# Tuning a nanobody against a Thermococcus DUF5655 protein

The target, a DUF5655 domain-containing protein from Thermococcus: MNNTNTPKYGASGYRYLRPLAEEIILKKLERVSTARNSISPFFRENYRTKHLEFVIPFKALTSMEKHVLKEAGYPERLVRGDENAGLAKAFVIDVRAVEATSPELAEAILSAYRRM

The starting nanobody: QVQLVESGGGSVQAGGSLRLSCAASGQILDILAMGWFRQAPGKEREGVAALDFDDGTTYYADSVKGRFTVSLDNAKNTVYLQMNSLKPEDTALYYCAARDTYSSIFLPVGGYEYWGQGTQVTVSA

Predicted complex (target, then binder):
Amino acid sequence: MNNTNTPKYGASGYRYLRPLAEEIILKKLERVSTARNSISPFFRENYRTKHLEFVIPFKALTSMEKHVLKEAGYPERLVRGDENAGLAKAFVIDVRAVEATSPELAEAILSAYRRM
Amino acid sequence: QVQLVESGGGSVQAGGSLRLSCAASGQILDILAMGWFRQAPGKEREGVAALDFDDGTTYYADSVKGRFTVSLDNAKNTVYLQMNSLKPEDTALYYCAARDTYSSIFLPVGGYEYWGQGTQVTVSA
């Protein structure tokens, strides 16, 4: 049964890439910035849902890393880095959606957020 | 599939205020932006105000800046358009629209997939 209040993750992505995608995300948590910008990963609260999101700008990723995240089914979006920035591509990871498929990754994301 | 229902239109005298509401239902978690549009008789539909659901950024047509405010009531899945200091030029059929695709621009009509039926606003001199 689908829960309309929970975003779906990875339904169209290759499941065998998930461990590698999660390793990439864990490495980017080590580089998170308190400032929103187009070159460093950062946290934000989604304006509508109020969910915590981990944002990984494309500029924070190698071509291989982008490919793995995309093929594993992680959503990419246009996001603003700072108040006056234009939109740039990034992967946007909703922590509640991750809880459904990888509780361990969700806890790692939350732990990194709490230490900031 | 998203359904949009506008309400709050009516007649006011110049200088008055109105608040339009747009209630969204259906697959609303997929919505990335919502906007208000208007069409006066004989004119093209134009963007009035829009809201980026990712970060809360708002956009306004120059003709309404400082007078109109768009906002979201997250608990009710409802977007509002507060219209202050209304002018006869604001008379139009007002539409709410939503999209589930990404775009770097927010006021053009062509990016919006879901539309309400419209609510009439009439401002008399």

The site spans the target's strand residues R44, E45, N46, E76, R77 and L78 and loop residues N5, R36, Y47, R48, R80 and L87. Numbering is sequential, not by an antibody scheme. Every structure and outcome here is computed, not measured. Each step makes swaps in the current lead, the best nanobody so far, beginning with one the prediction cannot place reliably.

## 1. L29W/Y102W

What do tryptophans in CDR1 and CDR3 achieve? Predicted affinity decreases. Neither version docks convincingly, so contacts cannot explain why.

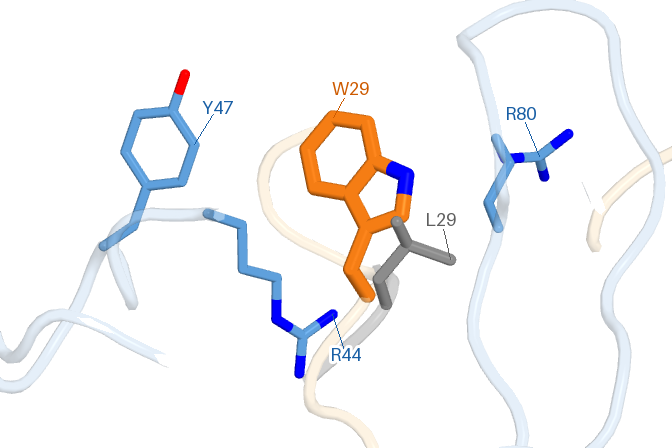
L29W near target R44, Y47 and R80, with the old binder laid onto the new pose (old side chain gray, new orange, target residues blue). These views use one predicted model apiece and draw its polar contacts as dashes; some don't hold up in repeat predictions, and the text doesn't count them.

## 2. D55E

Does lengthening this CDR2 acid matter? Predicted affinity is about unchanged. The charge is kept, the placement remains uncertain, and the starting design stays.

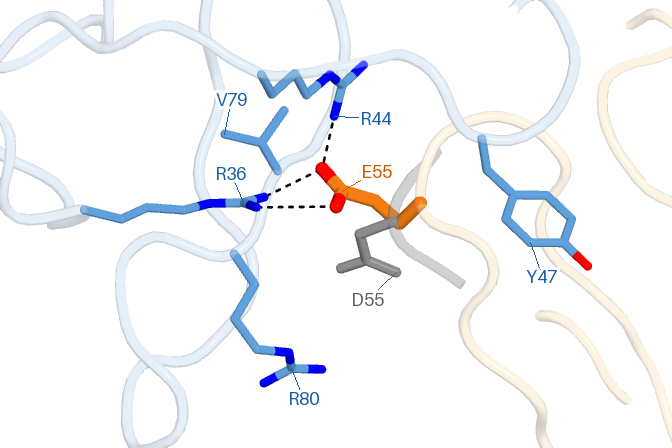
D55E with target R36, R44 and R80.

## 3. L29D

What about an acid in CDR1? It comes out ahead in the prediction and becomes the current lead. A credible pose emerges, with D29 grazing target R48. Negative charge probably suits this arginine-rich surface, though so light a contact explains little alone.

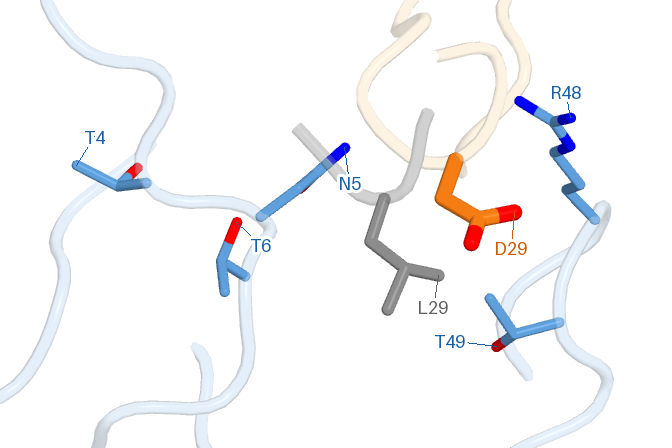
L29D with target N5, R48 and T49.

## 4. I28M/Y59M

How do methionines in CDR1 and CDR2 fare? Predicted affinity increases, and both are kept. Position 28 retains its backbone hydrogen bond to target R48. Binder Y59 and T57 lose hydrogen bonds to target R80, which M59 only brushes, while the backbone of binder S104 gains one. Neither swap can be credited alone.

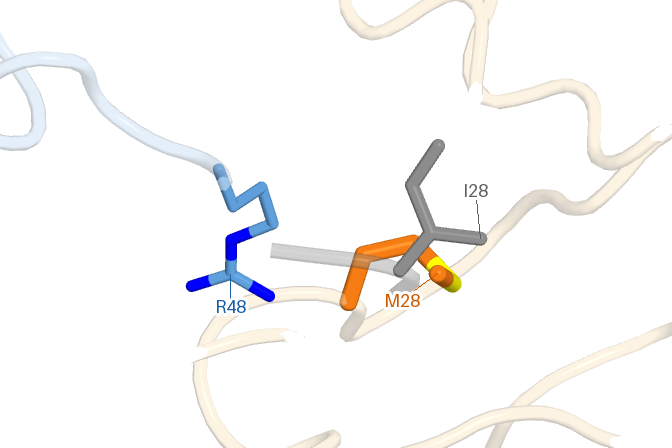
I28M with target R48.

## 5. I31V

Does trimming this CDR1 side chain register? The prediction is roughly level, so I31 stays. Its backbone hydrogen bond to target R48 fades to a light touch with valine, suggesting that the bond is dispensable.

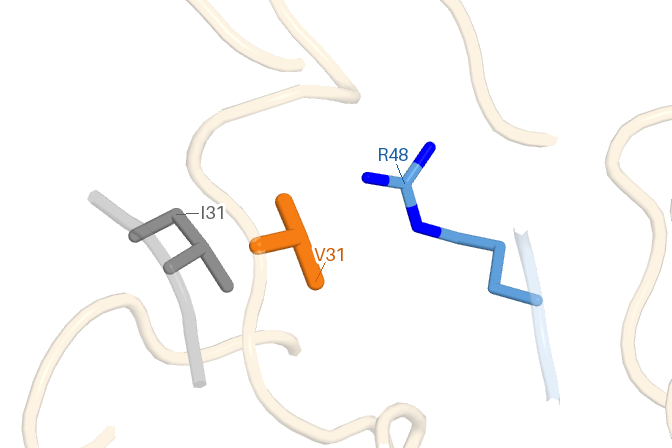
I31V with target R48.

## 6. D54N/Y102H/S104W

What follows from one CDR2 swap and two in CDR3? Predicted affinity is far lower, and no reliable pose remains. Binder D54 had formed salt bridges with target R44 and R77, which neutral asparagine cannot do. Y102 had rested against target L78 and L87, and S104 against L87, so the blame may be shared.

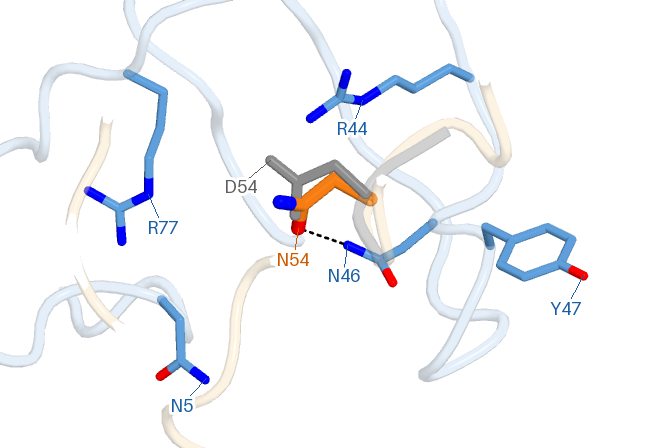
D54N with target R44, N46 and R77.

## 7. F53Y/D55R

Can CDR2 take a hydroxyl and a charge reversal? The variant is far inferior by the score, and its placement becomes uncertain. Binder F53 had lain against target R48, their backbones hydrogen-bonded, and D55 had formed a salt bridge with target R80. Arginine facing arginine plausibly repels, though the tyrosine may contribute.

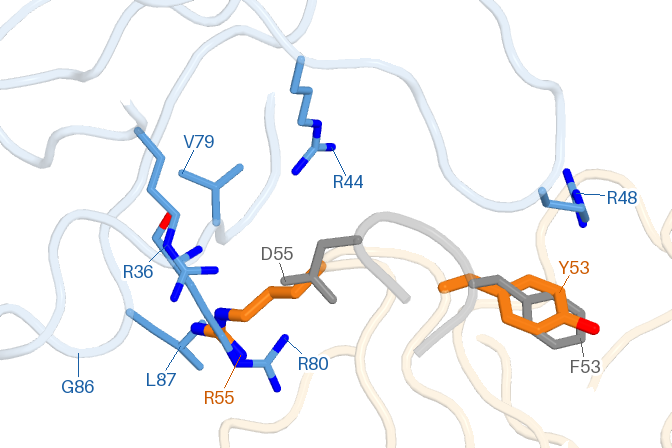
F53Y/D55R laid onto the earlier pose, with target R48 and R80.

## 8. D54Y

What does tyrosine do at this CDR2 position? Predicted affinity decreases sharply, along with confidence in the pose. This swap isolates D54, which bridges target R44 and R77, hydrogen-bonds to N46 and pairs backbones with Y47. A bulky, neutral ring probably cannot replace a compact acid between two positive charges.

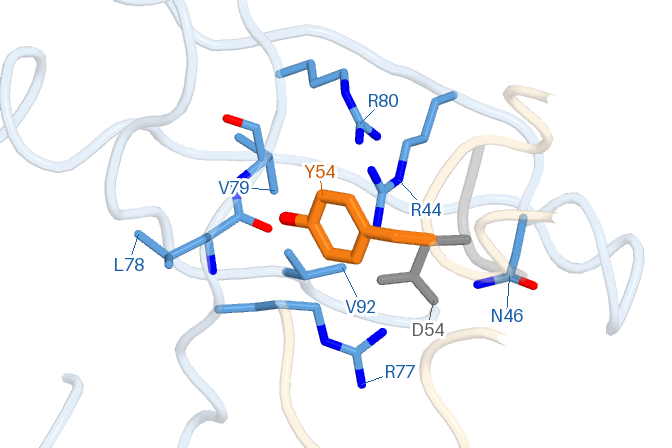
D54Y laid onto the earlier pose, with target R44, N46 and R77.

## 9. D54G/D55Q/T57D

Can CDR2's negative charge move along the loop? The variant comes out far behind in the prediction, without a dependable pose. It removes both acids that paired with target R44, R77 and R80, and replaces T57, which leaned on R80. The new aspartate does not compensate, suggesting that charge placement matters.

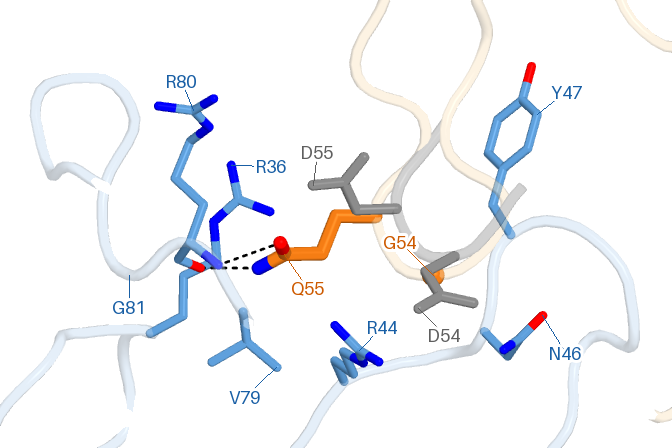
D54G/D55Q with target R44, N46 and R80.

## 10. F53L/G56V/S104L

How do aliphatic side chains in CDR2 and CDR3 perform? Predicted affinity is much lower, and docking becomes unreliable. Leucines replace the ring against target R48 and the serine beside R80 and L87. G56 had skimmed target Y47, and valine might strain a turn that suits glycine, but these effects cannot be separated.

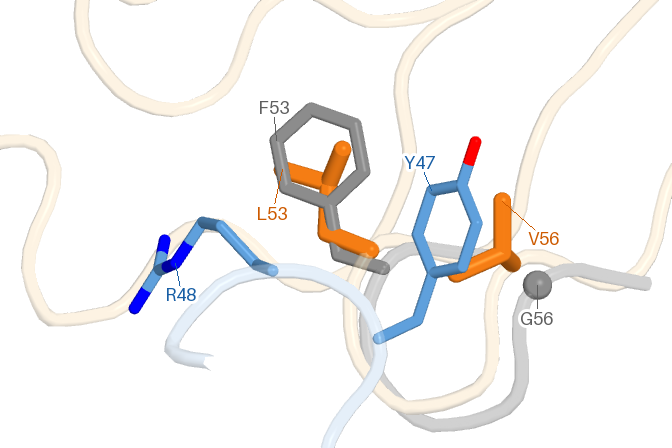
F53L/G56V laid onto the earlier pose, with target Y47 and R48.

## 11. D54W/D55Q/S104E

What if CDR2 gives up two acids and CDR3 gains one? The result is far inferior by the score, with no trustworthy pose. The salt bridges from D54 and D55 are the likeliest loss, and glutamate at 104, formerly beside target L87, does not make up for them.

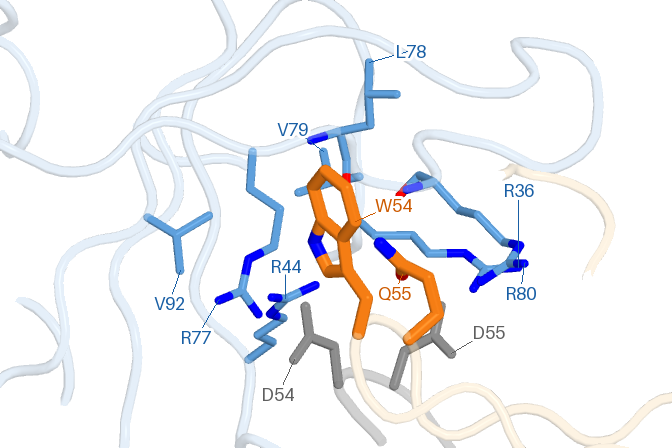
D54W/D55Q laid onto the earlier pose, with target R44, R77 and R80.

## 12. Y102Q

Is glutamine a fair trade for this CDR3 ring? Predicted affinity increases, making this the current lead. Tyrosine rested on target L78 and L87, whereas glutamine lies along R77 and L78 and hydrogen-bonds to the backbone of E76 and L78. Its amide seems well matched to an exposed strand edge. Binder F106 now reaches L87, although S104 loses its bond to R80.

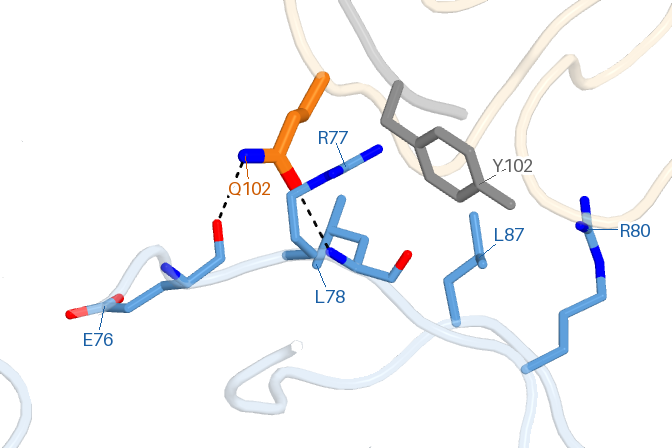
Y102Q with target E76, R77 and L78.

## 13. I31L

What does moving a methyl branch in CDR1 do? The variant comes out behind in the prediction, so I31 stays. The backbone bond to target R48 survives, but binder Q102 loses its bond to target E76, and F106 moves from target L87 to R80. The cost may therefore arise indirectly, in CDR3.

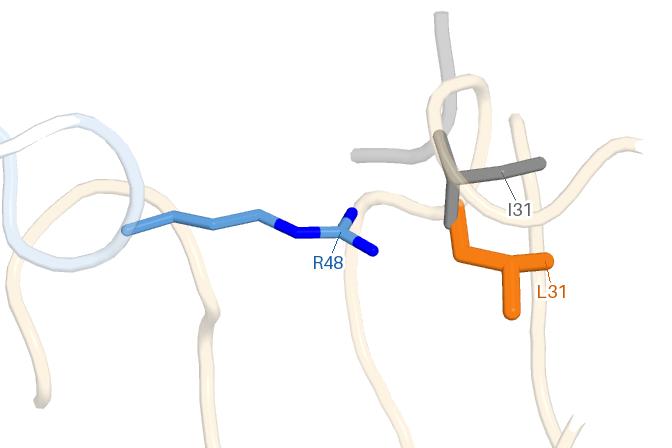
I31L with target R48.

## 14. D52Y/F106W

Is there room for larger rings in CDR2 and CDR3? Predicted affinity decreases greatly. Y52 merely leans on target R80, where D52 formed a salt bridge, and W106 loses F106's contact with L87. The pose shifts, and new contacts, including binder T101 against target R77, apparently fail to offset losses such as the D54 salt bridge to R77.

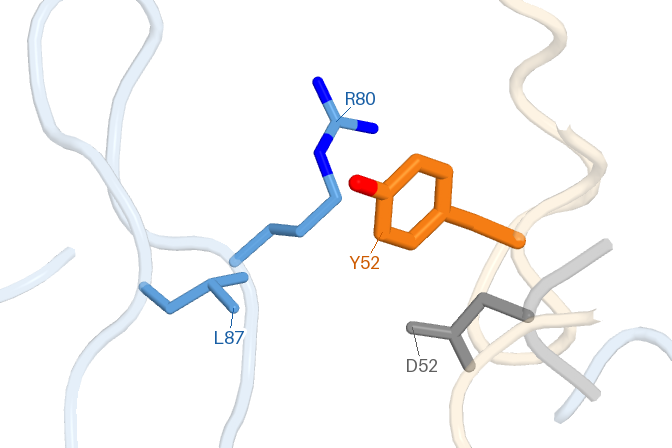
D52Y with target R80 and L87.

## 15. I31L/S104K/I105L

How does leucine at 31 fare alongside two CDR3 swaps? The trio is superior by the score and becomes the current lead. K104 lies against target L78 and L87, perhaps through its long hydrocarbon stem, where serine reached only L87. L31 just grazes target R48, and position 105 makes no lasting contact before or after. Since I31L alone falls behind, the CDR3 pair probably supplies the gain, though the swaps may interact.

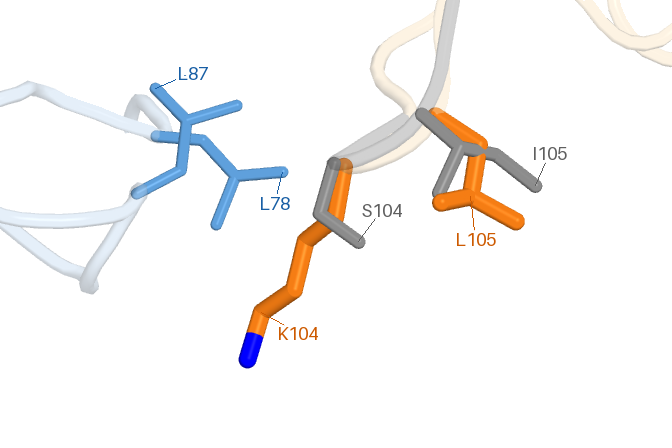
S104K/I105L with target L78 and L87.

## 16. D29R/D52G

What happens when CDR1 and CDR2 each give up an acid? Predicted affinity is far lower, and the pose is no longer credible. D29, whose backbone had bonded to target R48, becomes a positive residue near that arginine, while glycine cannot keep D52's salt bridge to target R80. Either could be responsible.

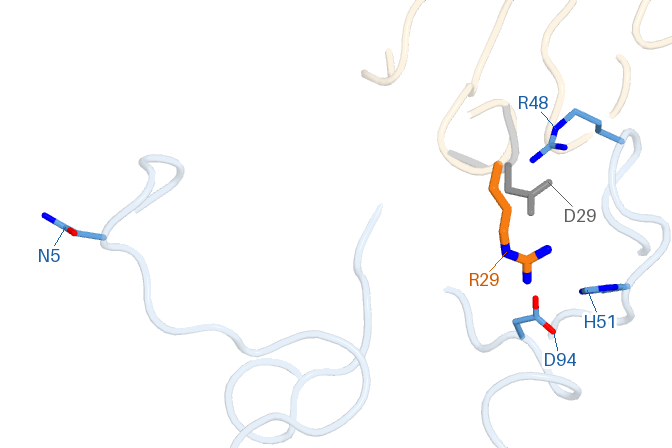
D29R with target N5 and R48.

## What the predictions favor

The best design comes from step 15 and carries I28M/L29D/I31L/Y59M/Y102Q/S104K/I105L. Its predicted affinity is far higher than the start's, although confidence in the interface is only moderate.

Its sequence: QVQLVESGGGSVQAGGSLRLSCAASGQMDDLLAMGWFRQAPGKEREGVAALDFDDGTTMYADSVKGRFTVSLDNAKNTVYLQMNSLKPEDTALYYCAARDTQSKLFLPVGGYEYWGQGTQVTVSA

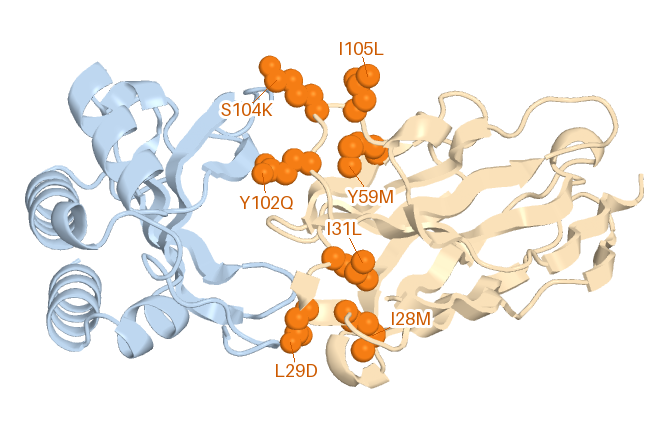
The final complex, with the target pale blue, the binder pale orange and side chains that differ from the start as orange spheres.

The predictions favor an acidic CDR2 facing the target's arginines: D54 for R44 and R77, and D52 and D55 for R80, supported by T57. Around target Y47 and R48, they favor packing from binder L51, F53 and framework L72 and N74, with backbone hydrogen bonds from M28, D29 and F53. In CDR3, they favor an amide at 102 for the target's E76–L78 backbone, and side chains with nonpolar surface, here K104 and F106, against its leucine patch.

They disfavor removing the CDR2 acids, adding bulky rings at 52 or 54, and placing arginine at 29 or 55. Of these warnings, only the one for position 54 rests on a single swap; the others are inferred from combinations.